The target is an M67 family metallopeptidase from Parasphingopyxis.

Target sequence: MKLNIARSAYDRVLDHCAATPAVEACGLLIGRSGHVERAVPTPNRARNPAIAFEIDPSALFAAIRDERAGKYRVLGHFHSHPGGEAQPSDRDREMALDVGRYWVIVVSGRMAAWQVVAPGQFAAVELCLASGGAEGQ

Starting binder sequence: QTEEELDAEIDRLLDELERRMQAFRKFMERLREKMEPAPKPDSPGDGDPGAKRISDSGLDRLEHSMVRAFIKLYEALYRLPR

The predicted pose of the binder on its target:
Amino acid sequence: MKLNIARSAYDRVLDHCAATPAVEACGLLIGRSGHVERAVPTPNRARNPAIAFEIDPSALFAAIRDERAGKYRVLGHFHSHPGGEAQPSDRDREMALDVGRYWVIVVSGRMAAWQVVAPGQFAAVELCLASGGAEGQ
Amino acid sequence: QTEEELDAEIDRLLDELERRMQAFRKFMERLREKMEPAPKPDSPGDGDPGAKRISDSGLDRLEHSMVRAFIKLYEALYRLPR
Repeated sequence: MKLNIARSAYDRVLDHCAATPAVEACGLLIGRSGHVERAVPTPNRARNPAIAFEIDPSALFAAIRDERAGKYRVLGHFHSHPGGEAQPSDRDREMALDVGRYWVIVVSGRMAAWQVVAPGQFAAVELCLASGGAEGQ
Repeated sequence: QTEEELDAEIDRLLDELERRMQAFRKFMERLREKMEPAPKPDSPGDGDPGAKRISDSGLDRLEHSMVRAFIKLYEALYRLPR
């Protein structure tokens, strides 16, 4: 099971998470069938953002409006675990209700990808960085 | 035109749905504030370290489920054939 991610989206995720290392940074992953084309950083709306994340629902509504003839969809989201592990926490499992969604978890500049296979259950996914997406680095 | 009228009605429904979701979240915020225990300097270690307020944890799960339902309904309505 694989998830491809464009270089620009990969870099965007890491940059956003690195900018706020004391909180669970988060955002949306947009693309099509097994391919993340874009990452959309969002504010973390959780009451305690150091130990939890909540994506602003208005960002989800905007992403749904931005879908064009089914070309791009919200594939899932990313969030960071400050000082934690790159695997789903107990809280992540309680919130993982949408089967098929990808969850990308970031720790200390590393990403691990997961897919919800049943409510509260994740399978590990091989995250593959697509070549040719990022500019001049 | 009938398609324009349908699109406008769907847009109004989507806007109303988003407003209701936000009102629900504000209500949940007020409810949590009423149920948050005041700091009690004379309370022995808060007295209940293992008795996390069930309403607080349950309220988080309820809010998550309800917001998810709002988003699913929004998505379904937006994708209605026109």

All structures and effects on binding described here were computed, and none was measured.

## Round 1

The binder's Glu18 to Leu and Arg68 to Tyr variant was compared with the starting design, the first baseline, and its predicted binding was equivalent. Leu18, on the first helix, stayed against target Phe61 but lost the hydrogen bond to target Ser58. Tyr68, on the second helix, kept the hydrogen bond to the backbone of target Leu97 and traded a salt bridge with target Asp98 for packing. Neither swap was kept.

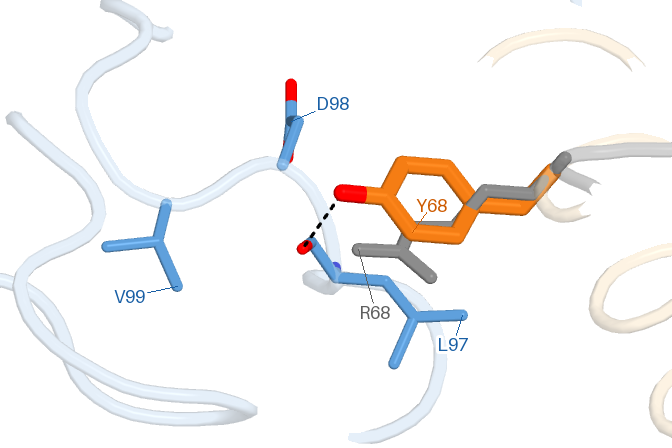
Binder Arg68 to Tyr near target Leu97, Asp98 and Val99, with the old side chain gray, the new one orange and target residues blue. Here and below, any dashes link polar atoms that lie close in one sampled model; the text goes by what most predictions agree on, which may be fewer bonds.

## Round 2

With binder Ile71 to Val in place, the target was predicted to be engaged about as well as by the baseline. The shorter side chain still reached target Leu60 and Phe61. Elsewhere, binder Asp15 lost its salt bridge to target Arg65 and binder Glu18 its hydrogen bond to target Ser58, at no evident cost. The baseline stood.

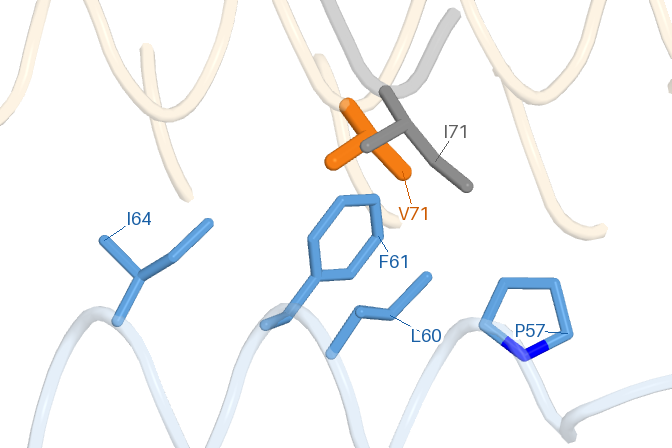
Binder Ile71 to Val, with target Pro57, Leu60, Phe61 and Ile64.

## Round 3

Swapping binder Asp15 to Val and Arg25 to Met was expected to leave binding much as it was. These first-helix residues had formed salt bridges with target Arg65 and Glu54, respectively. Val15 found no lasting partner, while Met25 rested on target Pro57. Either the bridges mattered little or the new hydrophobic contact offset their loss. The swaps were dropped.

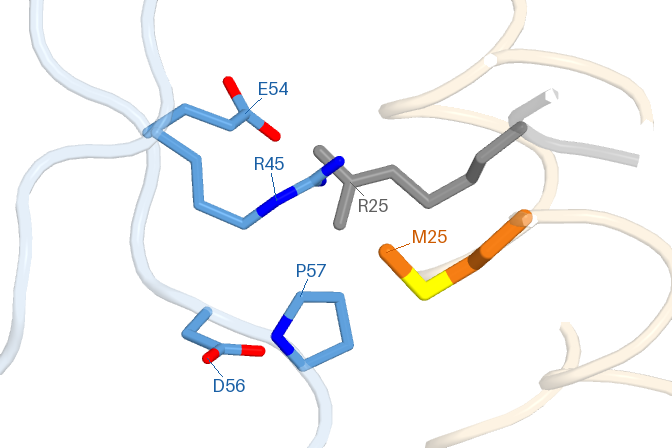
Binder Arg25 to Met, with target Arg45, Glu54, Asp56 and Pro57.

## Round 4

The binder's Arg61 to His and Ser65 to Ala variant was judged equivalent to the baseline in predicted binding. Both second-helix positions were peripheral: residue 61 only grazed target Glu94, and residue 65 had no consistent contact, before or after. Elsewhere, salt bridges to target Arg47 and Glu67 disappeared, and binder Arg68 gained a hydrogen bond to the backbone of target Met95. Nothing was carried forward.

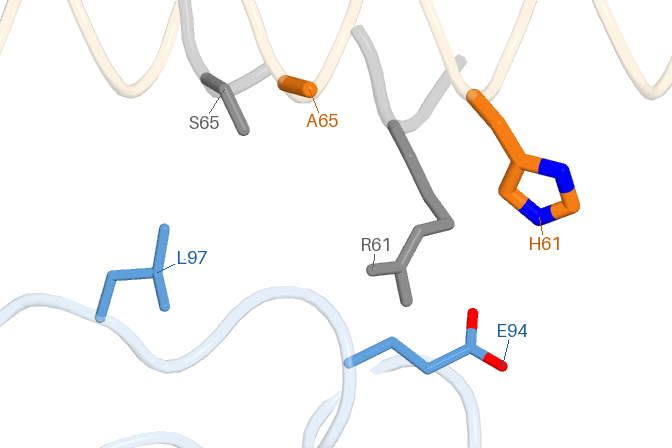
Binder Arg61 to His and Ser65 to Ala, with target Glu94 and Leu97.

## Round 5

With binder Arg25 to Tyr and Glu75 to Ala in place, the target was predicted to be engaged far better than by the baseline. Tyr25 replaced the salt bridge to target Glu54 with packing against that residue and target Pro57, whose ring suits an aromatic partner. On the second helix, Glu75 had lain against target Ile64, whereas Ala75 sat against target Asp98, where a glutamate would probably be repelled.

The pose also shifted. Binder Asp7 and Ile10 reached target Arg68, binder Ile71 left target Leu60 and Phe61, and binder Glu18 lost its hydrogen bond to target Ser58. The gain could not be assigned to either swap alone, and both entered the new baseline.

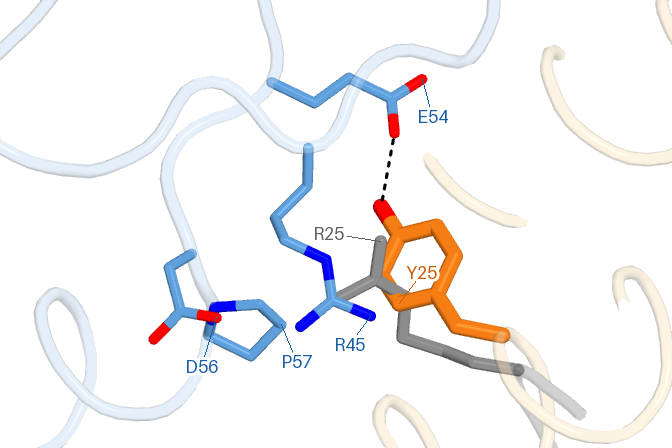
Binder Arg25 to Tyr, with target Arg45, Glu54, Asp56 and Pro57.

## Round 6

Swapping binder Glu18 to Ile, Gln22 to Phe, Tyr25 to Met and His64 to Lys was expected to weaken binding greatly. The variant could not be placed reliably, so only the old contacts offered clues. Glu18 had paired with target Arg65, Gln22 had hydrogen-bonded to target Ser58, and Tyr25 had covered target Glu54 and Pro57. On the second helix, His64 had hydrogen-bonded to target Glu94 and touched target Met95. Disturbing so much at once may have been the problem, and the set was discarded.

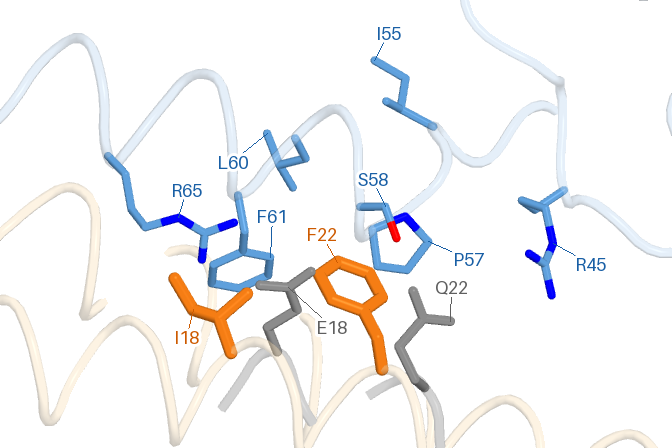
Binder Gln22 to Phe and Glu18 to Ile, laid onto the baseline pose, with target Arg45, Ile55, Pro57, Ser58, Leu60, Phe61 and Arg65.

## Round 7

The binder's Leu14 to Phe variant was judged far worse than the baseline in predicted binding. Leu14, on the first helix, had rested against target Phe61, and the variant had no dependable pose. A phenyl ring would ordinarily suit such a neighbor, so the contacts did not explain the result. Leucine stayed.

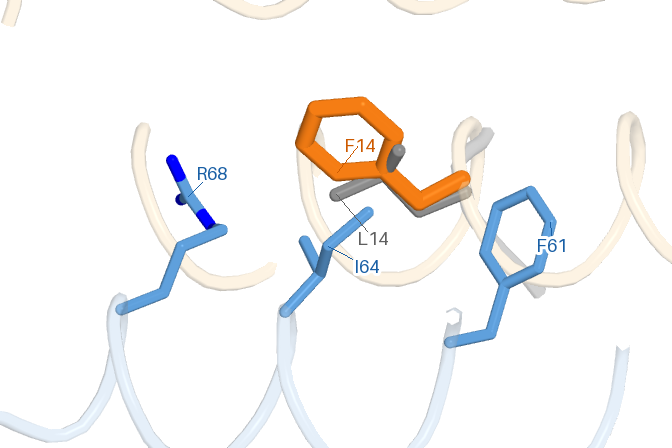
Binder Leu14 to Phe, laid onto the baseline pose, with target Phe61, Ile64 and Arg68.

## Round 8

With binder Tyr78 to Arg in place, the target was predicted to be engaged better than by the baseline. Near the end of the second helix, the tyrosine had leaned on and hydrogen-bonded to target Arg101. The arginine formed salt bridges with target Glu67 and Asp98 and a hydrogen bond to the backbone of target Val74. Those acidic partners apparently outweighed the like charge of target Arg101, still close by. Binder Leu14 also gained contact with target Ile64. Arg78 joined the baseline.

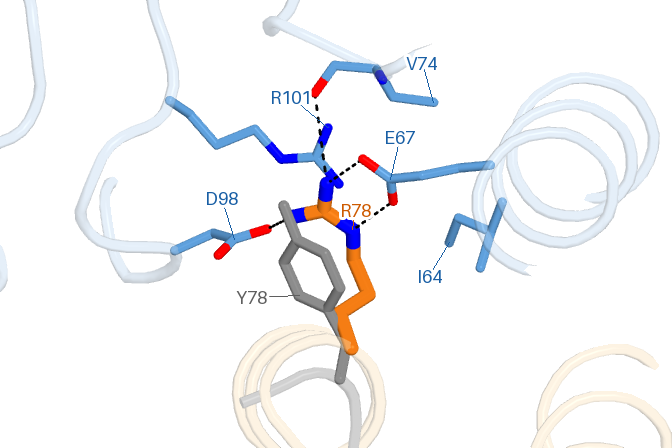
Binder Tyr78 to Arg, with target Ile64, Glu67, Val74, Asp98 and Arg101.

## Round 9

Swapping binder Leu14 to Tyr and Arg82 to Gln was expected to leave binding about the same. Tyr14 kept contact with target Phe61 and Ile64 and extended to target Arg68, so bulk alone was an unlikely explanation for round 7. At the binder's tail, Gln82 removed a like-charge pairing with target Arg68, along with most of that contact. Meanwhile, binder Arg78 lost its bridge to target Glu67 and gained a hydrogen bond to the backbone of target Val99. The baseline was unchanged.

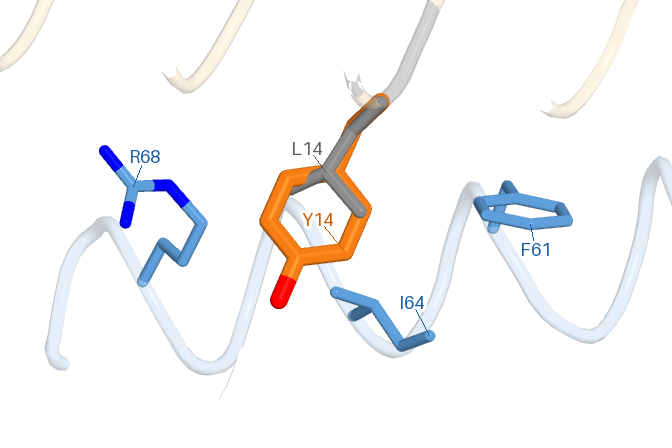
Binder Leu14 to Tyr, with target Phe61, Ile64 and Arg68.

## Round 10

The binder's Met21 to Glu and Arg79 to Ala variant was judged far worse than the baseline in predicted binding. Met21, on the first helix, had spanned target Pro57 and Phe61. Glu21 touched only the proline, which binder Gln22 no longer reached. On the second helix, Ala79 gave up a salt bridge to target Asp98. A carboxylate on a hydrophobic patch was a plausible cause, but the swaps were not tested separately. Both were dropped.

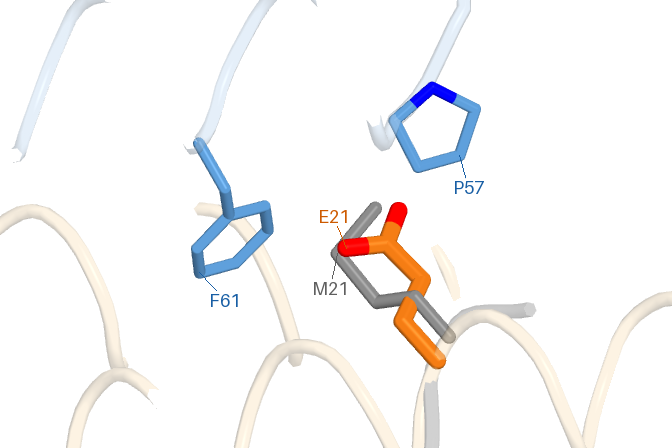
Binder Met21 to Glu, with target Pro57 and Phe61.

## Round 11

With binder Val67 to Pro, Arg68 to Asn, Leu77 to Gly and Arg82 to Met in place, the target was predicted to be engaged far worse than by the baseline. No trustworthy pose emerged. Val67 and Arg68 had both touched target Met95, with the arginine also reaching target Leu97 and the backbone of target Glu94. Binder Leu77 had only brushed target Arg68, and binder Arg82 had lain against it. Proline and glycine both tend to destabilize helices, so the second helix itself may have suffered. None was kept.

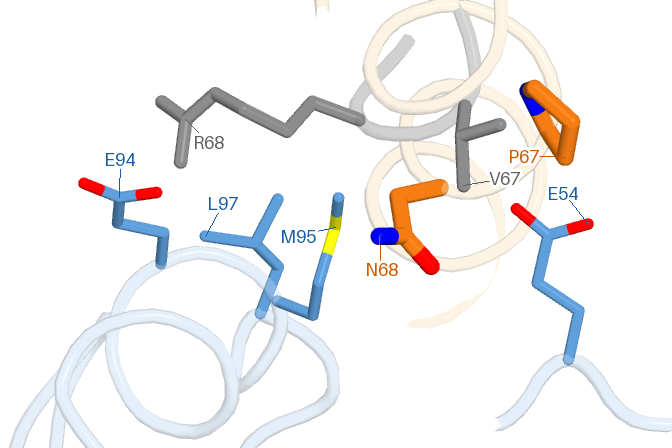
Binder Arg68 to Asn and Val67 to Pro, laid onto the baseline pose, with target Glu54, Glu94, Met95 and Leu97.

## Round 12

Swapping binder Leu14 to Tyr, Arg32 to Trp, Glu63 to His and Ile71 to Leu was expected to improve binding. On the first helix, Trp32 kept contact with target Arg47 without the arginine's like charge. On the second, His63 hydrogen-bonded to target Glu54, which the glutamate had faced acid to acid. Tyr14 again reached target Arg68, and Leu71 kept contact with target Met95 but not Leu97. Elsewhere, binder Gln22 and Tyr25 reached target Arg45, and binder His64 hydrogen-bonded to target Arg91.

Relief of charge repulsion was a reasonable explanation, since Tyr14 had brought no net gain in round 9, but no swap was isolated. All four entered the baseline.

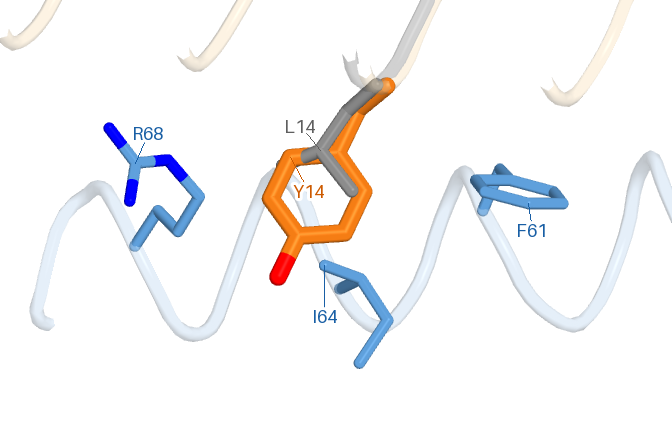
Binder Leu14 to Tyr, with target Phe61, Ile64 and Arg68.

## Round 13

The binder's Val67 to Leu variant was judged equivalent to the baseline in predicted binding. Leucine met the same target residues, Glu54 and Met95, while neighboring binder Arg68 lost contact with target Leu97. The site seemed to accommodate a larger aliphatic side chain without rewarding it. Valine was retained.

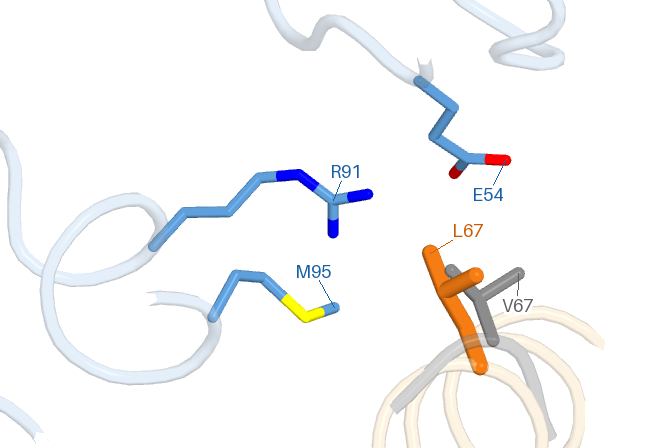
Binder Val67 to Leu, with target Glu54, Arg91 and Met95.

## Round 14

With binder Leu17 to Met and Arg78 to Gln in place, the target was predicted to be engaged worse than by the baseline. Met17, on the first helix, preserved contact with target Phe61, though binder Tyr74 lost its own. Gln78 hydrogen-bonded to target Arg101 but gave up target Ile64 and the salt bridges to target Glu67 and Asp98. In light of round 8, the missing positive charge was the likelier cause. Both swaps were dropped.

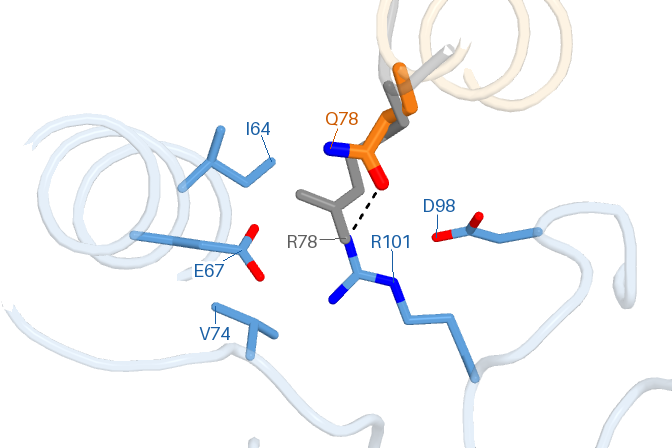
Binder Arg78 to Gln, with target Ile64, Glu67, Val74, Asp98 and Arg101.

## Round 15

Swapping binder Arg68 to Asn and Arg78 to Asp was expected to weaken binding sharply. The variant's placement was too uncertain to read. Asparagine was probably too short to reproduce the arginine's contacts with target Glu94, Met95 and Leu97, and Asp78 would have brought negative charge toward target Glu67 and Asp98. Either could have contributed, and the baseline stood.

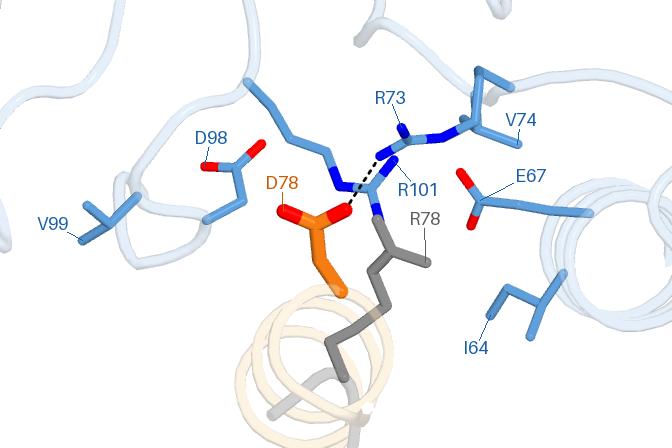
Binder Arg78 to Asp, laid onto the baseline pose, with target Ile64, Glu67, Arg73, Val74, Asp98, Val99 and Arg101.

## Round 16

The binder's Asp11 to Glu, His64 to Phe, Arg68 to His and Arg79 to Gln variant was judged equivalent to the baseline in predicted binding. Glu11, on the first helix, preserved the salt bridge to target Arg68. Phe64 replaced hydrogen bonds to target Arg91 and Glu94 with packing and stayed against target Met95. His68 kept the hydrogen bond to the backbone of target Glu94, though it lost target Leu97. Arg79 had no stable partner by then, and Gln79 only skimmed target Asp98 and Val99. These swaps were not adopted.

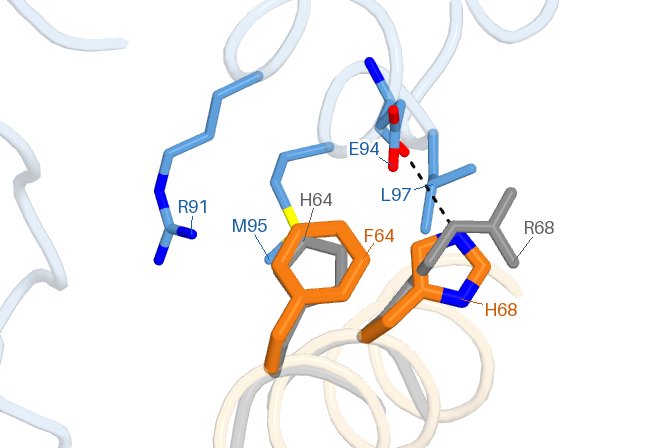
Binder His64 to Phe and Arg68 to His, with target Arg91, Glu94, Met95 and Leu97.

## What the target wants

The best design came from round 12 and was predicted to bind far better than the start, with a confidently modelled interface. It carried Leu14 to Tyr, Arg25 to Tyr, Arg32 to Trp, Glu63 to His, Ile71 to Leu, Glu75 to Ala and Tyr78 to Arg.

Final binder sequence: QTEEELDAEIDRLYDELERRMQAFYKFMERLWEKMEPAPKPDSPGDGDPGAKRISDSGLDRLHHSMVRAFLKLYAALRRLPR

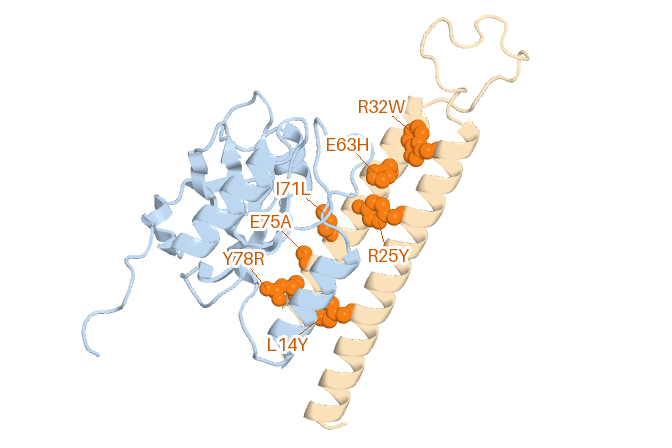
The final complex, with the target pale blue, the binder pale orange and side chains that differ from the start shown as orange spheres.

The predictions favored hydrophobic and aromatic cover for target Pro57, Leu60, Phe61 and Ile64, supplied by binder Tyr14, Leu17, Met21, Tyr25 and Tyr74. Around target Met95, they accepted aliphatic side chains at binder 67 and 71, histidine or phenylalanine at 64, and arginine or histidine at 68, both able to hydrogen-bond to the target backbone.

Around those patches, they favored compatible charges. The clearest case was arginine at binder 78, facing target Glu67 and Asp98. The best design also had a small neutral residue at 75, a hydrogen-bonding histidine at 63 and an uncharged aromatic at 32, though each arrived with other swaps. Acidic binder residues at 7, 11, 15, 18, 29 and 36 met target Arg68, Arg65, Arg45 and Arg47.

The predictions disfavored phenylalanine at binder 14, for unclear reasons. On the weaker evidence of combined swaps, they also argued against acids at 21 or 78, glutamine at 78, asparagine at 68, proline or glycine within the second helix, and replacing 18, 22, 25 and 64 together.